Biochemist: The target is very short patch repair endonuclease.

Target sequence: MDKISPEARSRNMSKIRGKNTEPEKYIRRLLYHAGFRYRIHYRDLPGKPDVYFSKYRTALFINGCFWHRHLGCRFATTPKSNKEFWESKFARNVERDKAVDEKLLTEGYKVIVIWECTVRQMMRDHDYEKEILAVLIREIRKEPSGHKKHQPVHL

Starting binder: NPLTPAQFQALKDMAMNVIMMAEQGTATLAQLRTALRILKEAGDEGFDQIIDELEDLIEEQEEREAQ

Co-folded model of the target and the binder:
């Protein structure tokens, strides 16, 4: 009882997945009203996708830009203090995300990543919301290519 | 009253240092709560994911101390 395992203390970064954030709720509402049914925080797949569409074998990740290191995003800046510590932690996050993507793709799942900055812009701009939602619907319904190396779709 | 880039970076550095201390087992609840309050009062959306992490760490620490 008095001891906290090193694994418990070092898990802060891995627990980011599964939080029921406002961007997650917003995206789920849009998809539900568009007629999709899905599982949330699905633990039986690599990476525990935020949303899983079993009918389309599609995993949707709603990634925070800071912790998942969205390239080119203002939210993904690195702290100036303790840079080596944080750069190492961020590299492990990126490596984990890449490994999860590769495993899902190898097992025949489609992978879609939507960045939280994209979701926040959708929340502010109805025309942008319609544009991104149309792409998301198309990608979820798209048949997986059996002959070509898959890549995650990023929004 | 937006934060200047220097102010933003200083607050980010402060909060991330507290998070690093929490990972190492040396942060107190008072330190976590103070960092959280400061970031919330600053009101910049660039802190949202750091705020989320501080909230998680506070909950975990509260659970440990209640046992």
């Amino acid at each position: 009882m008095d001891k906290i395992s090193p694994e418990a203390r070092s898990r802060n970064m891995s627990k980011i997945r599964g939080k029921n954030t406002e961007p997650e709720k917003y995206i789920r509402r849009l998809l539900y009203h568009a007629g999709f049914r899905y599982r949330i925080h699905y633990r039986d797949l690599p990476g525990k996708p935020d949303v899983y569409f079993s009918k389309y074998r599609t995993a949707l990740f709603i990634n925070g830009c800071f912790w998942h290191r969205h390239l080119g995003c203002r939210f993904a800046t690195t702290p100036k203090s303790n840079k080596e510590f944080w750069e190492s932690k961020f590299a492990r996050n990126v490596e984990r995300d890449k490994a999860v993507d590769e495993k899902l793709l190898t097992e025949g799942y489609k992978v879609i990543v939507i960045w939280e900055c994209t979701v926040r812009q959708m929340m502010r701009d109805h025309d942008y919301e319609k544009e991104i939602l149309a792409v998301l619907i198309r990608e979820i319904r798209k048949e997986p290519s059996g002959h070509k190396k898959h890549q995650p779709v990023h929004l | 009253n937006p934060l200047t880039p220097a102010q933003f970076q200083a607050l980010k550095d402060m909060a991330m240092n507290v998070i690093m201390m929490a990972e190492q087992g040396t942060a107190t609840l008072a330190q976590l709560r103070t960092a959280l309050r400061i970031l919330k009062e600053a009101g910049d959306e660039g802190f949202d994911q750091i705020i989320d992490e501080l909230e998680d760490l506070i909950e975990e620490q509260e659970e440990r101390e209640a046992q």

Structural biologist: The structures and effects described here are computed predictions about the binding interface, not measurements.

Biochemist: The first trial is M16K. What does the methionine touch?

Structural biologist: From the binder's helix 1, it rests against the target's F66, W67, P79 and W86. With lysine, predicted affinity is far lower, and the parent stays. No reliable binding pose emerges, probably because burying a charge among those nonpolar rings is costly.

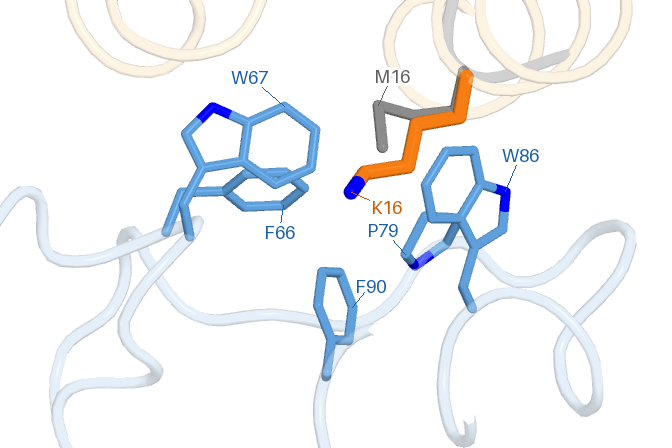
M16K laid onto the parent's pose near F66, W67, P79 and W86, with the old side chain gray, the new one orange and target residues blue. Here and below, any dashes link polar atoms that lie close in one sampled model; the text goes by what most predictions agree on, which may be fewer bonds.

Biochemist: What about D48L + Q49E, in helix 3?

Structural biologist: D48 forms a salt bridge with the target's R120, while Q49 hydrogen-bonds to the target's E116 and the backbone of C65, F66 and W67. Predicted affinity is much higher, making this the new parent. L48 lies against R120. E49 keeps the backbone bonds and adds contact with C65, though its charge sits near E116's. Nonpolar packing and a carboxylate suited to backbone NH groups could both contribute, but neither mutation is isolated.

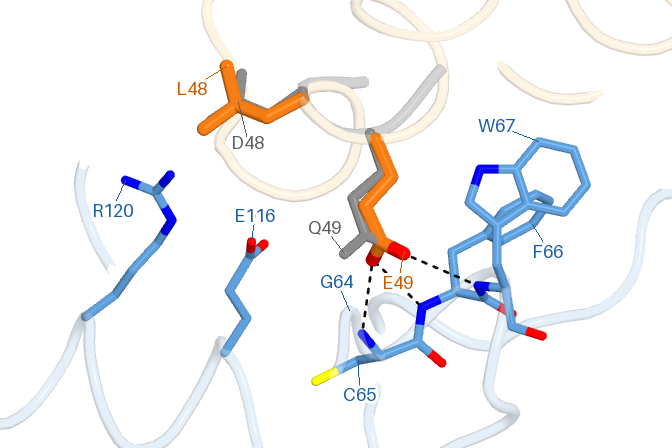
D48L + Q49E with target residues G64, C65, F66, W67, E116 and R120.

Biochemist: And K12L, in helix 1?

Structural biologist: The lysine touches the target's F66 and hydrogen-bonds to T77 and the backbone of F75 and T77. The predicted effect is positive, so the mutation is carried forward. Leucine gives up those bonds but contacts both F66 and P79, and the pose shifts, bringing the binder's F8 against T77. A nonpolar side chain probably suits this edge of the hydrophobic patch better.

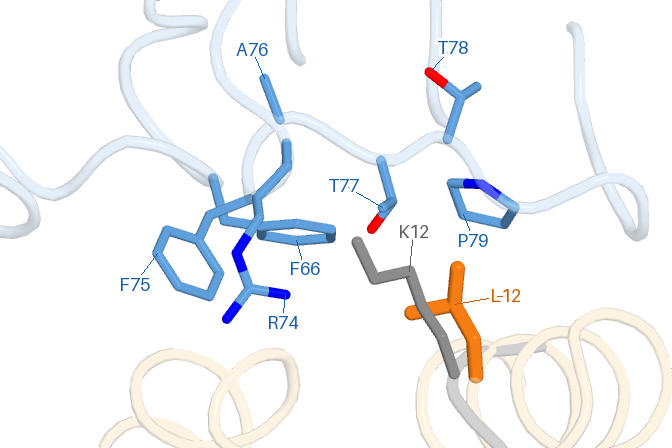
K12L beside the target's F66, F75, T77 and P79.

Biochemist: What if L12M replaces that leucine on the target's F66 and P79?

Structural biologist: Predicted affinity is about the same, so leucine stays. Methionine keeps F66 and trades P79 for T77 and T78, apparently a comparable fit for a similarly sized nonpolar residue.

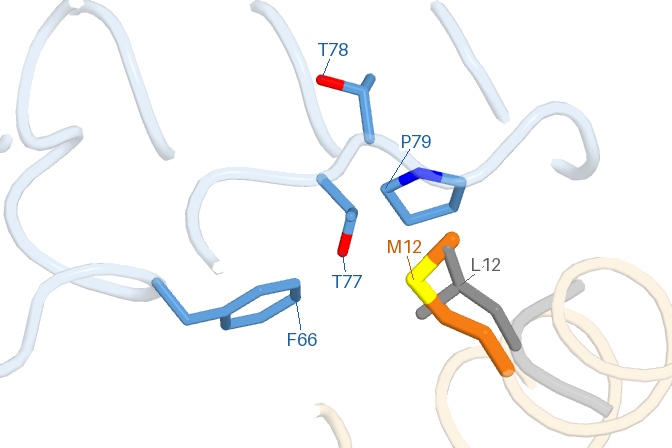
L12M with the target's F66, T77, T78 and P79.

Biochemist: How does E60Y fare?

Structural biologist: E60, in helix 3, makes a salt bridge with the target's R17. The predicted effect is neutral, and the parent is retained. In a shifted pose, tyrosine meets the target's E7, A8 and R11. The binder's E23 gains a backbone bond to target R9, while its D56 loses one to target G18. Gains and losses may cancel.

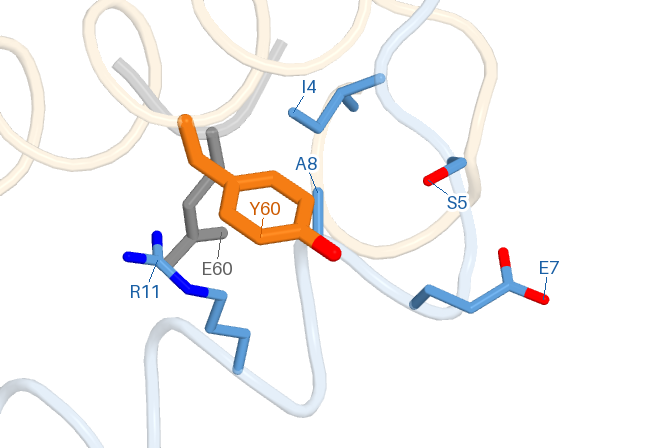
E60Y near target residues E7, A8 and R11, with the old binder laid onto the new pose.

Biochemist: E23K reverses a charge in helix 1. What is the glutamate's partner?

Structural biologist: It pairs with the target's K89. The swap is expected neither to help nor to hurt, so E23 remains. Lysine touches the target's W86 and approaches the like-charged R17. The original salt bridge seems dispensable.

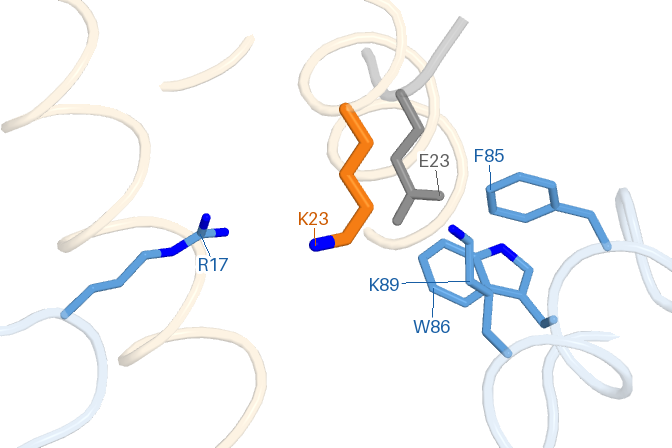
E23K among the target's R17, F85, W86 and K89.

Biochemist: What happens with D13N + E60V?

Structural biologist: D13, in helix 1, hydrogen-bonds to the backbone of the target's K80 and S81, and E60 pairs with its R17. Predicted affinity hardly moves, leaving the parent in place. Asparagine keeps both bonds, suggesting that position 13 can do without a charge, while valine finds no lasting partner. As the pose shifts, the binder's L12 gains the target's T77 and T78, and D56 again loses its bond to G18.

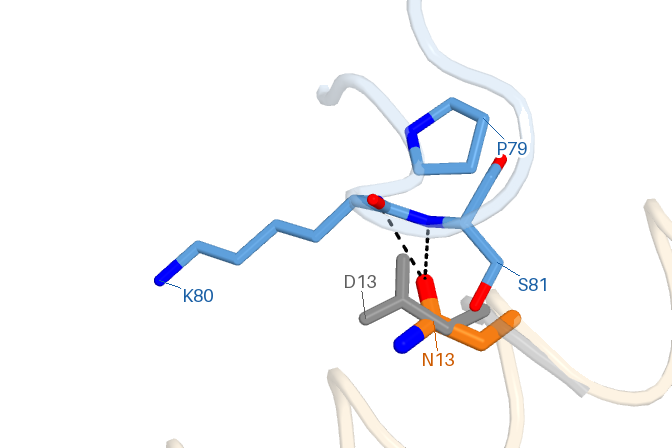
D13N beside the target's P79, K80 and S81.

Biochemist: And Q9F + N17Y, both in helix 1?

Structural biologist: Q9 bonds to the backbone of the target's T78 and leans on K80, while N17 bonds to the target's N82. The pair has essentially no predicted effect and is not kept. F9 lies against T77 and K80, whereas Y17 only grazes N82. The pose moves, and binder D13 gains a bond to S81, but binder M20 leaves W86 and D56 leaves G18. The new contacts may just offset those lost.

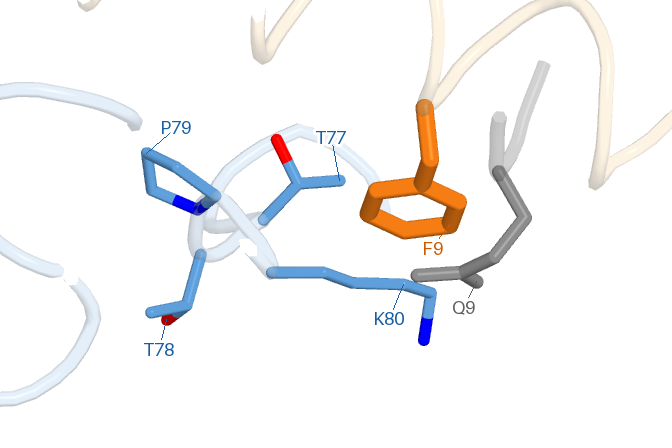
Q9F with the target's T77, T78, P79 and K80.

Biochemist: What does E59R do?

Structural biologist: E59, in helix 3, has no consistent contact with the target. Predicted affinity stays level, and the parent is unchanged. Arginine reaches the target's K15, but touching another positive side chain probably offers little.

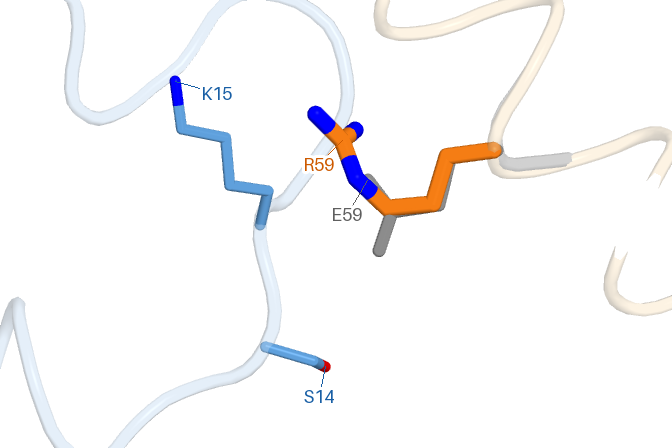
E59R near the target's S14 and K15.

Biochemist: How about D52H + E63S, in the same helix?

Structural biologist: D52 only brushes the target's T21, and E63 has no stable partner. The predicted effect is negligible, so neither mutation is adopted. Histidine likewise skims T21 and serine stays unengaged, so both positions appear peripheral.

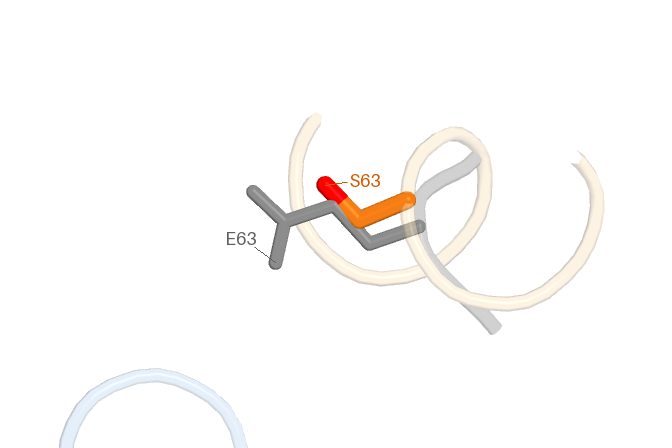
E63S, with the old binder laid onto the new pose and no target residue close enough to draw.

Biochemist: What does M16N do where methionine meets the target's F66, W67, P79 and W86?

Structural biologist: It is expected to hurt badly, and methionine stays. As with lysine, no dependable pose is found. Asparagine is uncharged, so charge alone cannot explain both results. The site probably needs a nonpolar side chain long enough to fill it.

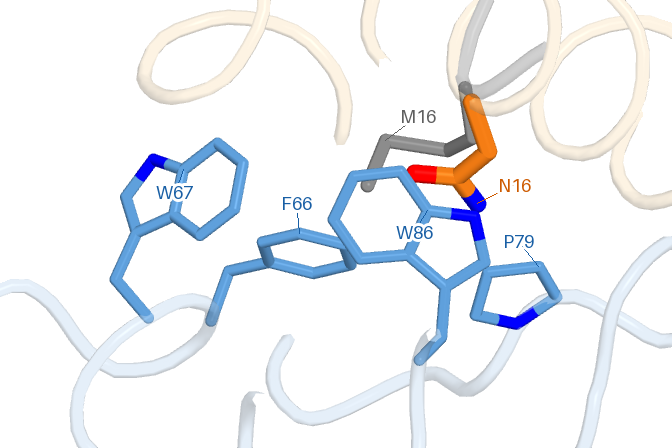
M16N laid onto the parent's pose among the target's F66, W67, P79 and W86.

Biochemist: And F8Y + L48F?

Structural biologist: F8 rests on the target's T77, and L48 on its R120. Predicted affinity is much like the parent's, which is retained. Tyrosine makes only marginal contact with T77, while phenylalanine still lies against R120, plausibly doing the same job as leucine.

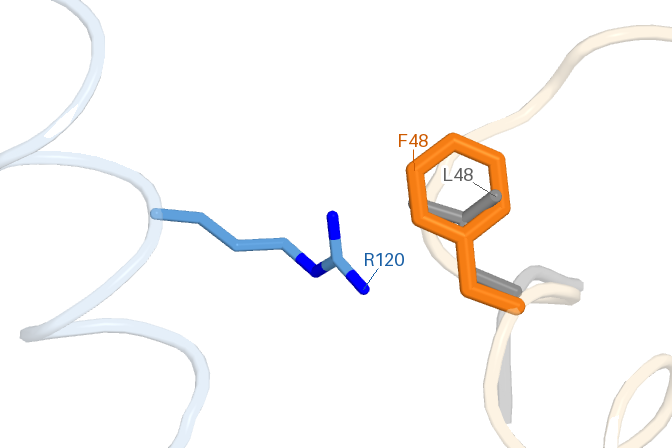
L48F beside the target's R120.

Biochemist: L12W puts a larger side chain where leucine touches the target's F66 and P79. What follows?

Structural biologist: The predicted effect is strongly negative, so leucine remains. Tryptophan reaches the same two residues, but the pose shifts. The binder's F8 loses T77 and its Q9 loses T78 and K80, although its I19 gains W67 and its E23 gains F85. The bulky ring probably pries that end of helix 1 off the target's loop.

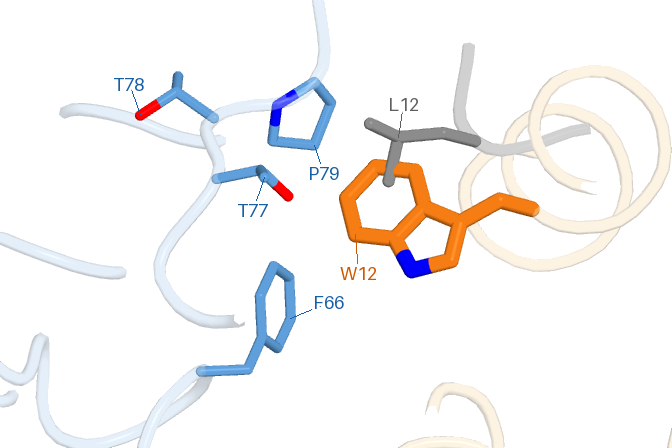
L12W with the target's F66, T77, T78 and P79.

Biochemist: What about Q9H + L57M?

Structural biologist: Q9 contacts the target's K80 and bonds to the T78 backbone, while L57, in helix 3, just grazes the target's R17. No real change in affinity is predicted, and the parent stands. Histidine keeps K80 without the bond, methionine remains marginal, and binder D13 gains a bond to S81. The T78 bond again looks replaceable.

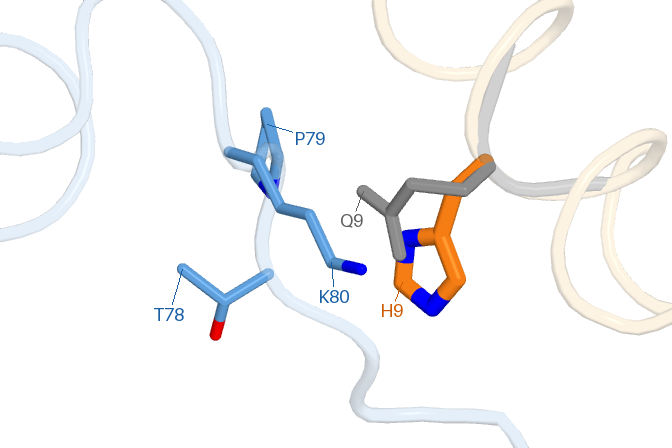
Q9H near the target's T78, P79 and K80.

Biochemist: And L12H + I50Q?

Structural biologist: Both old residues touch the target's F66, L12 from helix 1 and I50 from helix 3, and L12 also meets P79. Predicted affinity is lower, so the pair is dropped. Histidine keeps those contacts and bonds to the target's T77, but glutamine scarcely reaches F66. Binder Q9 loses its bond to T78, binder E49 loses the bond from its own backbone to W67, and binder D52 nears the like-charged E116. Poorer nonpolar cover for F66 is a likely cause, though the blame cannot be divided.

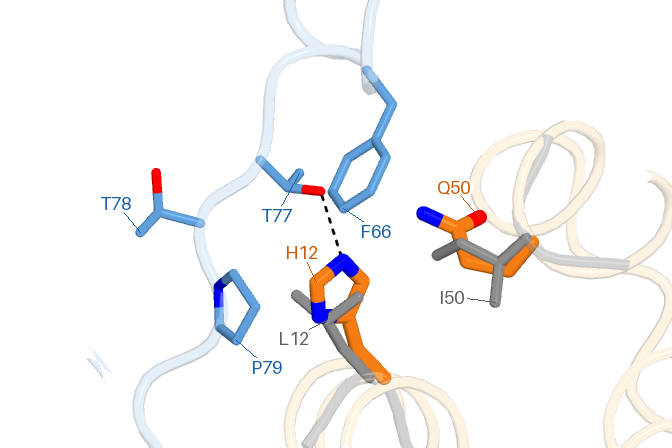
L12H + I50Q around the target's F66, T77, T78 and P79.

Biochemist: What does L48W do to the leucine's contact with the target's R120?

Structural biologist: Predicted affinity is essentially unchanged, and leucine is kept. Tryptophan also rests on R120, so the site seems open enough to accept extra bulk without rewarding it.

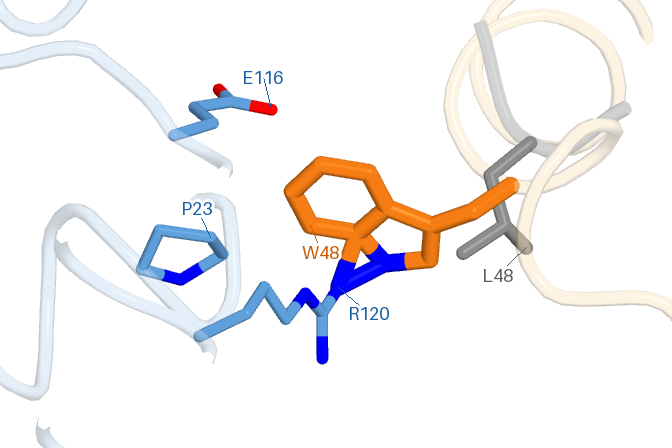
L48W with the target's P23, E116 and R120.

Biochemist: Which design is best overall?

Structural biologist: The one carrying K12L + D48L + Q49E. Its interface is modelled with confidence, and its predicted affinity is far higher than the starting binder's.

Its sequence: NPLTPAQFQALLDMAMNVIMMAEQGTATLAQLRTALRILKEAGDEGFLEIIDELEDLIEEQEEREAQ

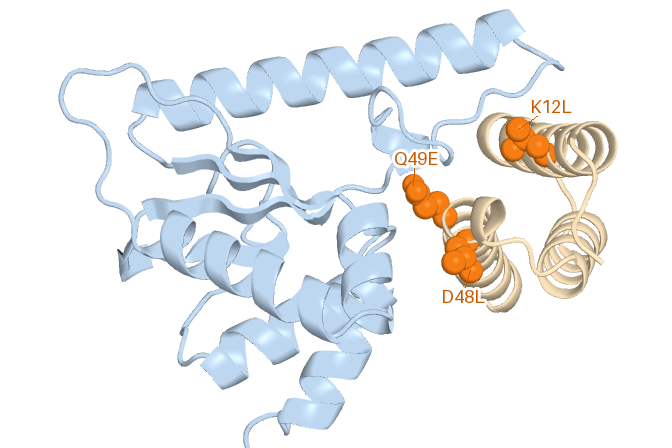
The whole final complex, with the target pale blue, the binder pale orange and side chains that differ from the start as orange spheres.

Biochemist: So what does this target want from a binder?

Structural biologist: The predictions favor nonpolar cover for the target's F66, W67, P79 and W86. That means methionine at binder position 16 and a medium-sized leucine or methionine at 12, supported by I19, M20 and I50. They also favor glutamate at 49, bonding to the target's C65 to W67 backbone, together with a nonpolar residue at 48 against R120, where leucine, phenylalanine and tryptophan all serve. At 13, aspartate or asparagine can hold the backbone of the target's K80 and S81.

Binder positions 9, 23, 59 and 60 tolerate the changes tried, with no predicted gain. The things to avoid are charged or short polar residues at 16, tryptophan at 12, and making both 12 and 50 polar.